Designing a minibinder against a bacterial DNA methyltransferase

The target is a bacterial methylated-DNA--protein-cysteine methyltransferase, an enzyme that repairs alkylated DNA.

Target sequence: MTAGSFTHLDTPLGRLLLTADQDGTLTSLHCARDVPAGLREDPEPFAAAREQLDAYFAGELRAFRLPLRAPGTEFRRRVWAALDEVPYGSTLTYGELAARIGAPRAAVRAVGGALGANPLLIVRPCHRVIGADGSLTGYAGGLDRKIRLLTLEGALRG

Starting design: QEYDFDEDAYEKMKDHYDRYQLYKATGDESYKSGPDDEYSSPEFELSEAEERELKRIIEEYERKNQ

The predicted pose of the binder on its target:
Amino acid sequence: MTAGSFTHLDTPLGRLLLTADQDGTLTSLHCARDVPAGLREDPEPFAAAREQLDAYFAGELRAFRLPLRAPGTEFRRRVWAALDEVPYGSTLTYGELAARIGAPRAAVRAVGGALGANPLLIVRPCHRVIGADGSLTGYAGGLDRKIRLLTLEGALRG
Amino acid sequence: QEYDFDEDAYEKMKDHYDRYQLYKATGDESYKSGPDDEYSSPEFELSEAEERELKRIIEEYERKNQ
Repeated sequence: MTAGSFTHLDTPLGRLLLTADQDGTLTSLHCARDVPAGLREDPEPFAAAREQLDAYFAGELRAFRLPLRAPGTEFRRRVWAALDEVPYGSTLTYGELAARIGAPRAAVRAVGGALGANPLLIVRPCHRVIGADGSLTGYAGGLDRKIRLLTLEGALRG
Repeated sequence: QEYDFDEDAYEKMKDHYDRYQLYKATGDESYKSGPDDEYSSPEFELSEAEERELKRIIEEYERKNQ
């Protein structure tokens, strides 16, 4: 069995760490993280991700087309799949996301936990989920980065 | 209708429910904050219907996993 790979990418949000499995499928995208053990530094599997992220931050790409693989429980995978349907420049609330997967609206904190566990920041758009009162609440990459992403997408109300 | 929540989801729902009961009983605003200040959702208040639904979910999970 071969190990996966990693690379770093400098962006307006700072330095990102990207990882991929042996097939080149993106498995994580994080801000300022230690490299997981057993990965080889190799930029080649990330060429499409790099191109698309560069275009996204330039305001030229609104939908990523990348193979993604993030292991998780069935509940987390359902939340993440519904999250993938939230379009560029739009937001929705945690309760609305719960409703989309058939979970009760009372389960908002369970949904929030799954969003916090998202290993693929930006390309899986957990930054687009906000509180019912319009507050940004939290983001695994930090609220400053959430503000920057939503501002780039034109999703923040002024 | 039953939803298959994982253990982390259960823990978050139970903490929310328990803190809401304590808040209702005491009026103490400190129960609105969780053990981590990194909230995934700001929504603390539960309607009566939401409260009943959350209680049912928690009890069902506990029954299946005891």

The target site combines helical residues, including Glu74, Phe75, Arg76, Tyr94, Arg109 and Ala110, with loops around Gly102 to Ala107 and Ile130 to Thr137. The binder has 66 residues, and every higher residue number below belongs to the target. All structures, gains and losses described here are computational estimates, not measurements. Each mutant is compared with the baseline, the best design so far.

1. We begin with F5Y, D6I and K32M in the binder's loops. Phe5 lies against the target's Phe75, Pro104, Ala107 and Ala110, Asp6 hydrogen-bonds to Thr73, and Lys32 grazes Arg109. With these in place, the target is predicted to be engaged far worse than by the baseline. No reliable pose emerges. A hydroxyl may suit the nonpolar patch poorly, and isoleucine cannot make a side-chain hydrogen bond.

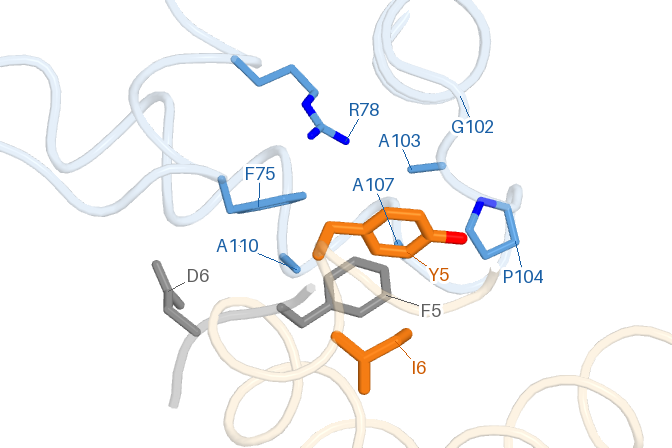
F5Y and D6I near Phe75, Pro104 and Ala110, with old side chains gray, new ones orange and target residues blue. Throughout, dashed lines are the polar contacts of just the one model drawn; a bond that most other predictions lack is treated as absent in the text.

2. Next, F5L changes the same phenylalanine, and Y39H replaces a loop tyrosine that brushes Thr137 and Gly138. Predicted engagement of the target wanes. His39 hydrogen-bonds to Tyr94 and reaches Leu115 and Cys126, but Leu5 holds no lasting contact. The new contacts apparently cannot make up for the missing ring.

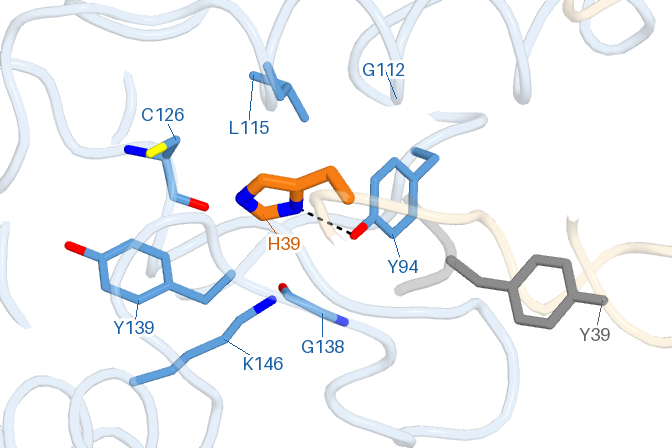
Y39H near Tyr94, Leu115 and Cys126, with the old binder laid onto the new pose.

3. The binder's loops receive Y3I, K32I and E38P. Tyr3 rests on Phe75, Ile101, Gly102 and Ala103, while Lys32 skims Arg109 and Glu38 skims Tyr139 and Ala140. The predicted outcome for binding is an improvement. Ile3 keeps the tyrosine's partners except Ile101, Ile32 stays clear of the target, and Pro38 forms a backbone hydrogen bond with Gly138. Compact nonpolar packing or a stiffer loop could be responsible. All three mutations enter the baseline.

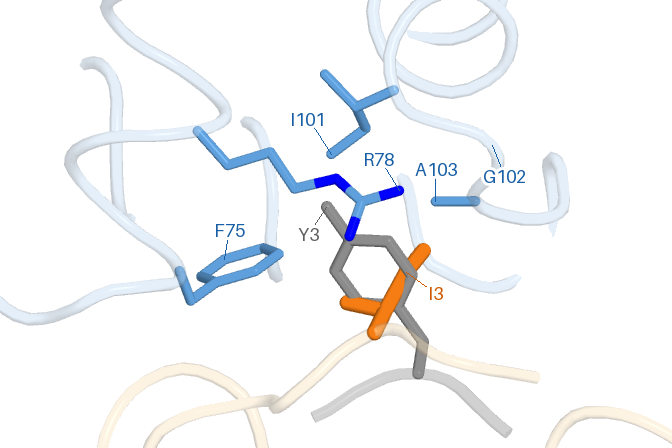
Y3I beside Phe75, Ile101, Gly102 and Ala103.

4. I3T alters the isoleucine on Phe75, Gly102 and Ala103, and S40L a loop serine at the edge of Thr137. With this pair, modelled engagement is worse than the baseline's. Thr3 keeps Phe75 and hydrogen-bonds to the Gly102 backbone but leaves Ala103, while Leu40 meets Gly112. A polar bond may be a poor trade for nonpolar packing here.

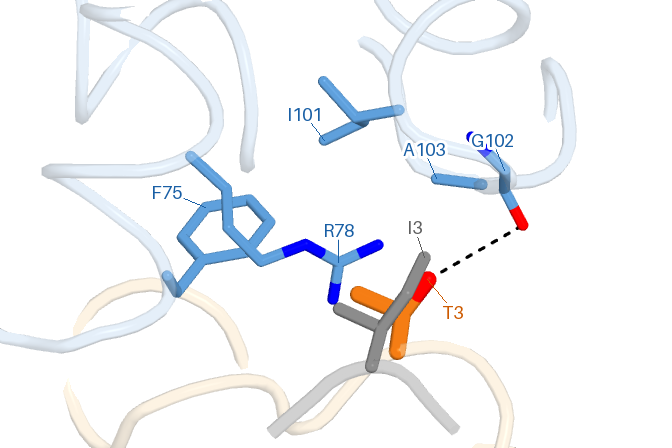
I3T beside Phe75, Gly102 and Ala103.

5. D4W, D37W and E50Q each remove a negative charge. Asp4 sits near the like-charged Glu74, Asp37 forms a salt bridge with Arg109, and Glu50, in the binder's second helix, forms one with Arg105. Computed engagement wanes sharply, and the complex has no dependable pose. Losing the arginine pairings probably outweighs any relief of repulsion.

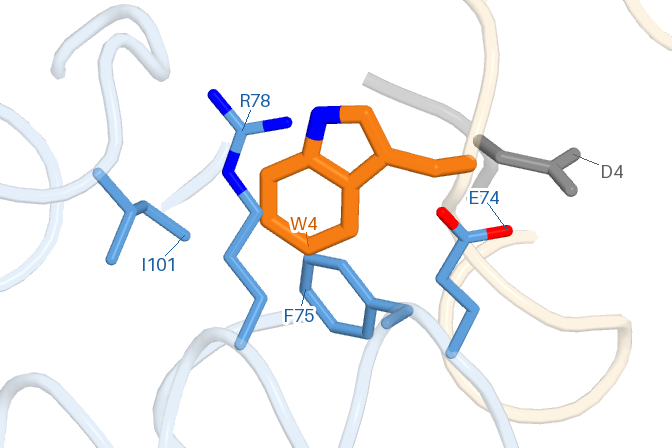
D4W near Glu74, Phe75 and Arg78, with the mutant laid onto the earlier pose.

6. Consider E2Y, D6F and K12Q. Glu2 grazes Arg78, and Asp6 contacts Thr73 and Phe75 and now bridges to Arg76. Lys12, in the first helix, lies on Arg109 and Gly113. The predicted outcome is a large decline. The binder shifts: Tyr2 meets Pro104, Gln12 meets Ala110, Phe6 only brushes Glu74, and Ile3 leaves Phe75 and Gly102. Asp6's polar bonds may help hold this end in place.

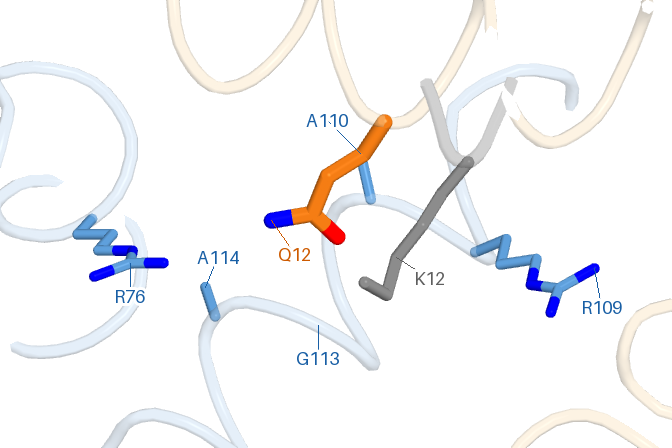
K12Q near Arg109, Ala110 and Gly113.

7. This mutant combines I3T, F5H and P42S. Ile3 and Phe5 both contact the target's Phe75, and Pro42, in a loop, lies on Gly131 and Asp133. With these in place, predicted engagement is far below the baseline's. The pose is too uncertain to read, but polar groups around Phe75 and a looser loop are plausible costs.

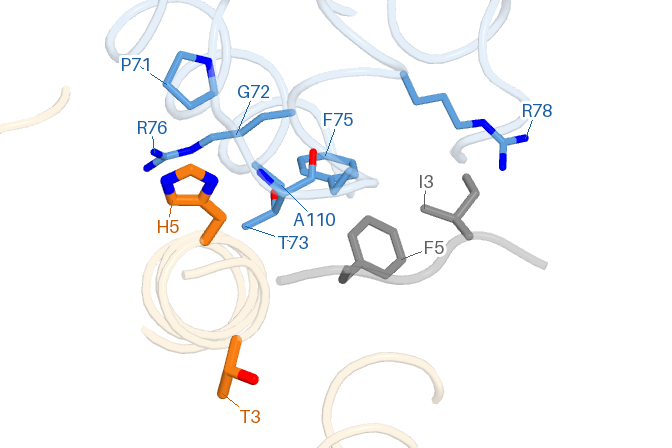
I3T and F5H near Thr73, Phe75 and Arg78, with the mutant laid onto the earlier pose.

8. I3W and D4V change the residues facing Phe75 and Glu74. They come with E43Q, at a loop glutamate that bridges to Arg105 and hydrogen-bonds to the Ala132 backbone. Modelled engagement falls steeply. Trp3 adds Ile101 and Val4 rests on Glu74, but Gln43 loses its polar bonds and Phe5 leaves Ala110. The missing charge at position 43 is a likely contributor.

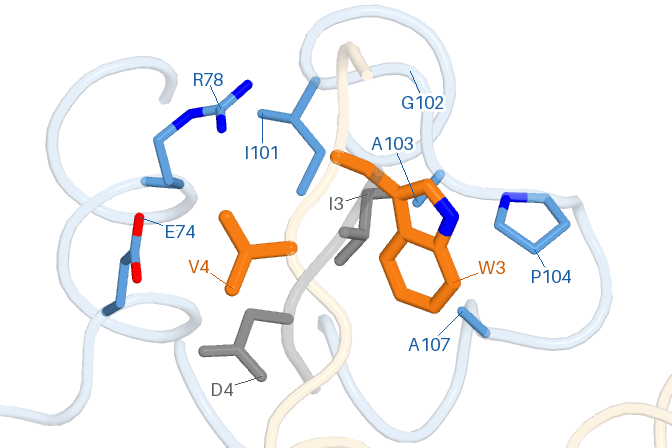
I3W and D4V near Glu74, Ile101, Gly102 and Ala103.

9. E43I replaces that glutamate, and L54R replaces a second-helix leucine lying on Ala106. The expected outcome for binding is a large decline, with no trustworthy pose. Isoleucine cannot pair with Arg105, and arginine brings positive charge to a nonpolar contact beside it. Either could be costly.

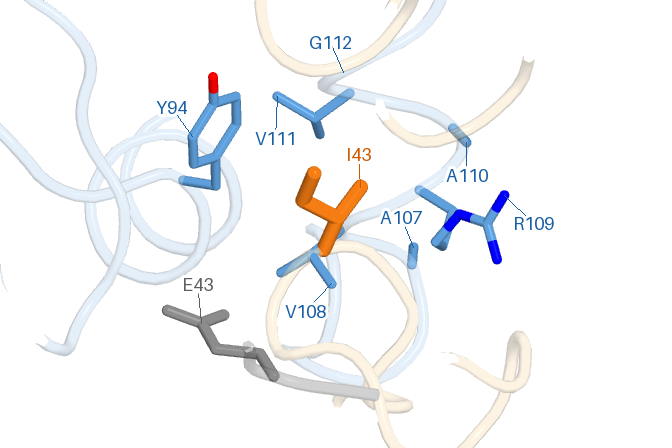
E43I near Tyr94, Val108 and Arg109, with the mutant laid onto the earlier pose.

10. A9F enlarges a first-helix alanine that touches Phe75 and Ala110, while D37Y replaces the aspartate paired with Arg109. With both present, the target is predicted to be engaged far worse, and the binder's placement is uncertain. The ring may not fit where a methyl group did, and tyrosine cannot keep the salt bridge.

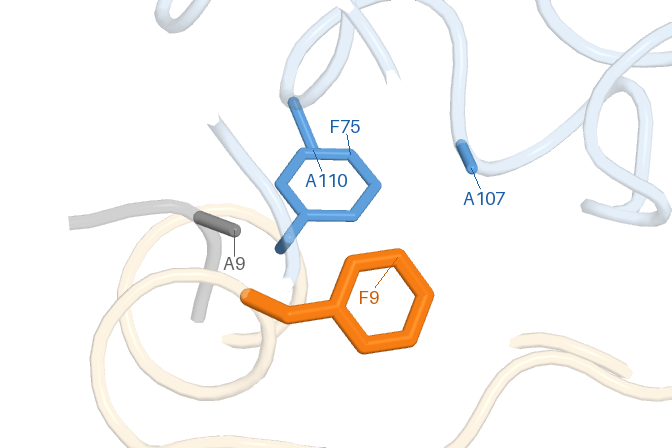
A9F beside Phe75, Ala107 and Ala110.

11. I3Y restores the original residue by Phe75, alongside D6N at the partner of Thr73 and Arg76, and P42S by Gly131 and Asp133. Computed engagement wanes greatly, and no convincing pose is found. Asparagine keeps aspartate's shape without its charge, which suggests that the charge matters, although the other mutations may share the blame.

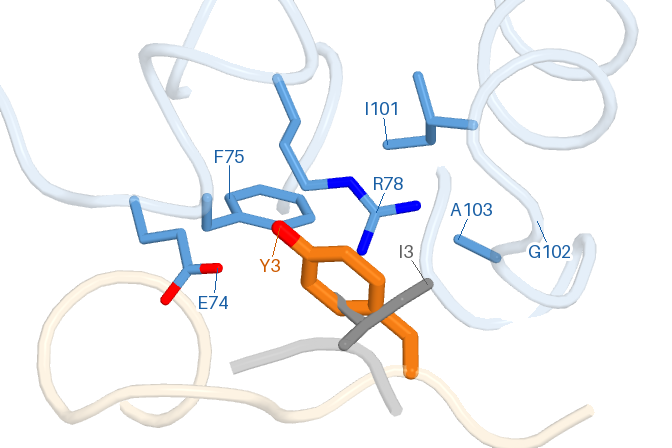
I3Y near Phe75, Ile101, Gly102 and Ala103.

12. Now come D4S, F5E and E45M. Asp4 neighbors Glu74, Phe5 covers Phe75, Ala107 and Ala110, and loop residue Glu45 makes a backbone hydrogen bond to Arg105. The predicted outcome is a decline. Met45 keeps that bond, but Ser4 and Glu5 lose touch with the target. Glu2 gains a salt bridge to Arg78 as Asp6 loses its bridge to Arg76. A carboxylate is probably a poor match for the patch Phe5 covers.

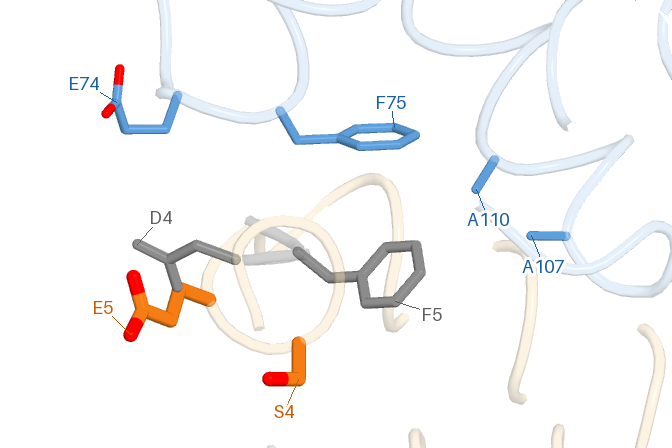
F5E and D4S near Glu74, Phe75, Ala107 and Ala110.

13. Y20L changes a first-helix residue with no lasting target contact, and E43D shortens the glutamate that meets Arg105 and Ala132. With these in place, predicted engagement is better than the baseline's. Leu20 remains off the interface. Asp43 gives up the salt bridge but keeps the Ala132 bond, gains a backbone hydrogen bond to Arg105, and lies against Tyr94 and Gly131. The binder's Phe44 also settles on Tyr94 and Val108. The shorter acid probably seats the loop more closely, though Leu20 may help indirectly. Both mutations are carried forward.

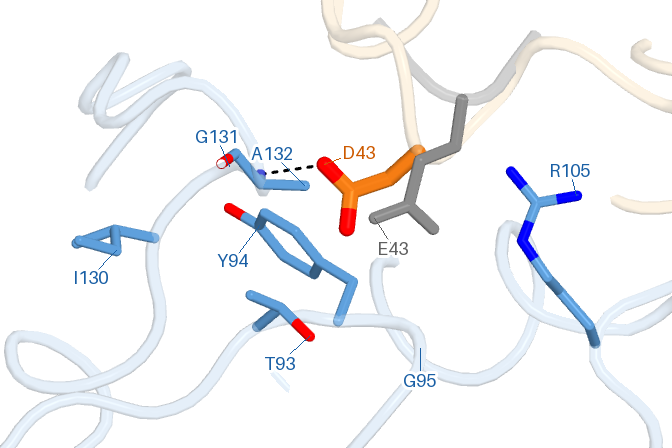
E43D among Tyr94, Arg105, Gly131 and Ala132.

14. D4E lengthens the acid near Glu74, H16A trims a first-helix histidine on Arg109, and F44L changes the ring on Tyr94, Val108 and Arg109. Modelled engagement wanes. Glu4 still faces Glu74 and Ala16 still touches Arg109, but Leu44 keeps only Arg109, and Asp43 loses Gly131 and its bond to Arg105. Phe44's ring seems to support the surrounding loop.

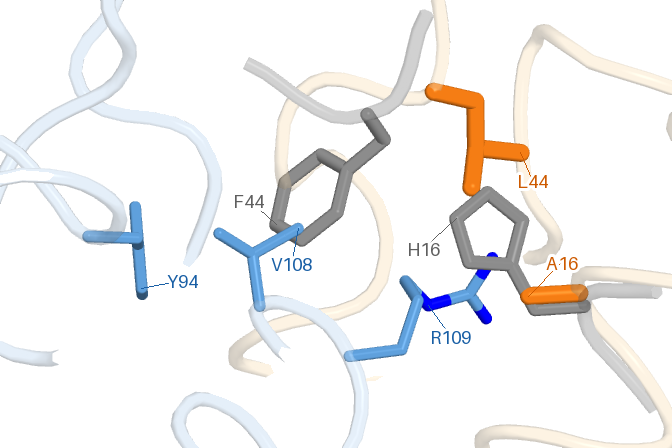
F44L and H16A near Tyr94, Val108 and Arg109.

15. The binder receives M13F, at a first-helix methionine on Ala107 and Ala110, and E50Q, at the glutamate bridging to Arg105. The computed outcome is a large decline. Phe13 keeps both alanines, yet Phe5 and Ala9 lose Ala110, as though the rigid ring props them away. Gln50 still touches Arg105 but forms no salt bridge.

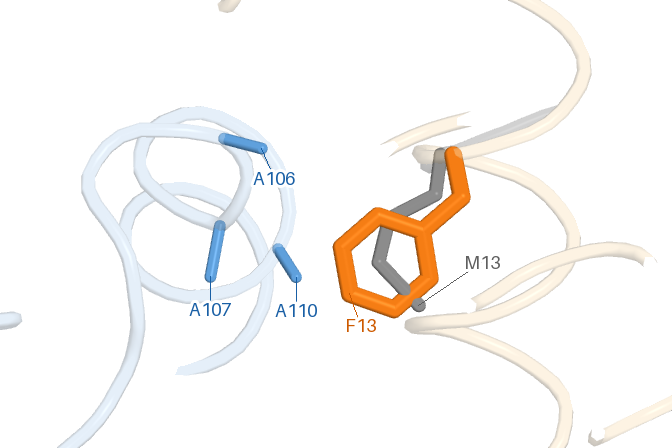
M13F beside Ala106, Ala107 and Ala110.

16. Take K12L, Y39I and L54M. Lys12 lies on Gly113 and the like-charged Arg109, Tyr39 now hydrogen-bonds to Arg109, and Leu54 rests on Ala106. With these in place, the target is expected to be engaged less well. Leu12 makes a backbone hydrogen bond to Arg109 and touches Ala110, which Phe5 and Ala9 both lose. Ile39 keeps Arg109 without the hydrogen bond, and Met54 keeps Ala106. The lost contacts may outweigh the relief from repulsion.

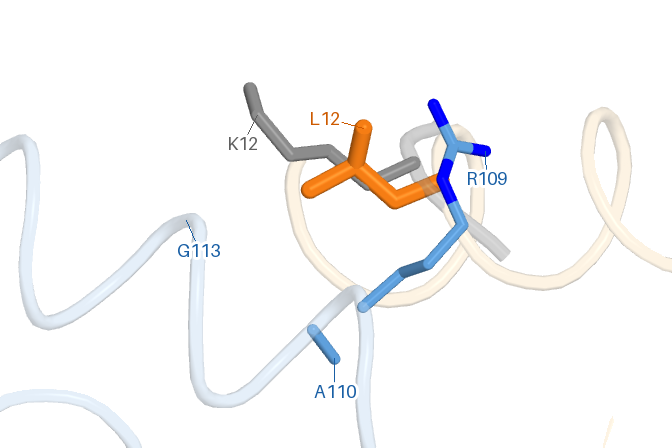
K12L beside Arg109, Ala110 and Gly113.

17. Q1W, F5I and D6Y all fall in the binder's opening loop. Gln1 grazes Arg78, Phe5 covers Phe75, Ala107 and Ala110, and Asp6 hydrogen-bonds to Thr73. Predicted engagement drops sharply. Trp1 reaches Gly102 and Ala103, and Tyr6 lies on Glu74 and Phe75, but the Thr73 bond is gone and Ile5 makes no stable contact. As with leucine, nonpolar character alone seems insufficient at position 5.

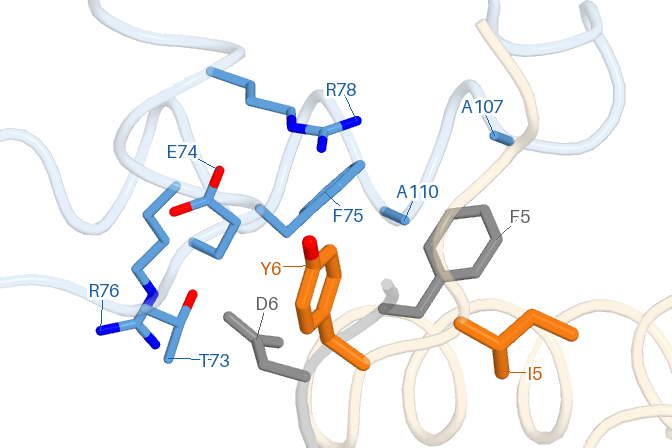
D6Y and F5I near Thr73, Glu74, Phe75 and Ala110.

18. D4F replaces the aspartate near Glu74, and E50K reverses the charge facing Arg105. The modelled outcome is a large decline, leaving no credible pose. Lysine would be expected to repel the arginine, consistent with the losses in both E50Q mutants, though none changes position 50 alone.

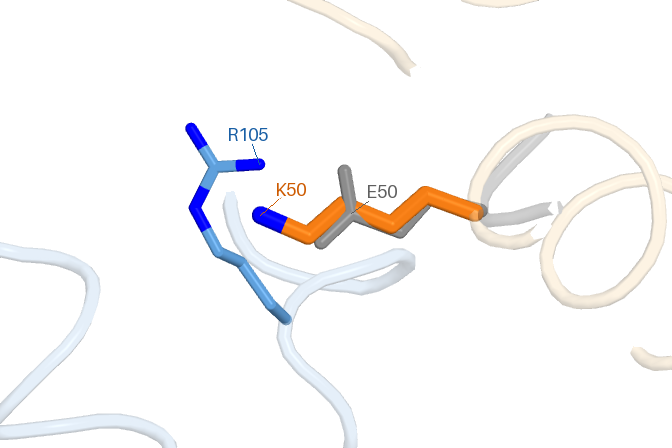
E50K beside Arg105, with the mutant laid onto the earlier pose.

19. D36S changes a loop aspartate that skims Thr137. P42E changes the proline that lies on Asp133 and makes a backbone hydrogen bond to Arg105. With this pair, predicted engagement is far worse than the baseline's. Ser36 is off the target, and Glu42 keeps the backbone bond but leaves Asp133. Farther away, Phe5 and Ala9 lose Ala110, and Asp6 loses Phe75. Proline's rigidity may matter, as the P42S mutants also suggest, but the local contacts do not explain these distant losses.

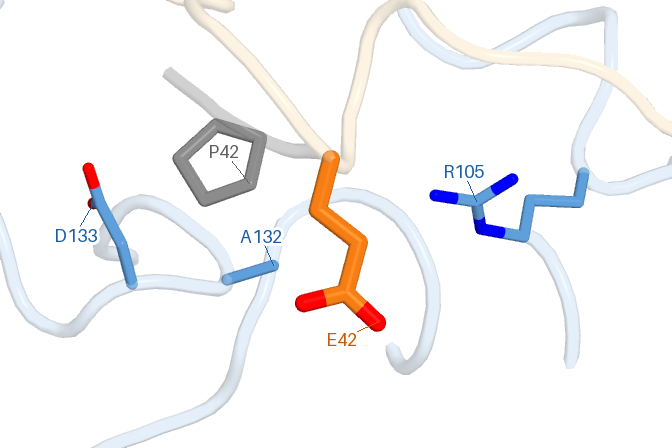
P42E near Arg105, Ala132 and Asp133.

The best design overall is mutant 13, carrying Y3I, Y20L, K32I, E38P and E43D. It is predicted to bind far better than the starting design, with a confidently modelled interface.

Final design: QEIDFDEDAYEKMKDHYDRLQLYKATGDESYISGPDDPYSSPDFELSEAEERELKRIIEEYERKNQ

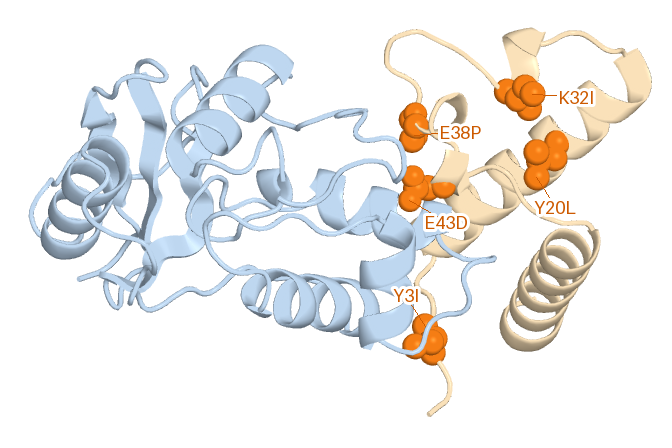
The final complex, with the target pale blue, the binder pale orange and the side chains that differ from the start as orange spheres.

What does this target want from a binder? Every mutant combines mutations, so the preferences at single positions are inferences. Over the target's Phe75, Ala107 and Ala110, the predictions favor close nonpolar packing: isoleucine at binder position 3, phenylalanine at 5, a small alanine at 9 and a flexible methionine at 13. They favor acids at 6, beside Thr73, and at 50, opposite Arg105. Against Tyr94, Val108 and Gly131 to Asp133, they favor a loop of rigid Pro42, short acidic Asp43 and aromatic Phe44. Tyr39 offers Arg109 a hydrogen bond, and Leu54 covers Ala106.

The predictions argue against replacing Phe5, adding bulk near Ala110, and removing the acids at 6, 37, 43 or 50. They also give no support to removing the like-charge pairs at Asp4 and Lys12, since every mutant that changes either residue fares worse.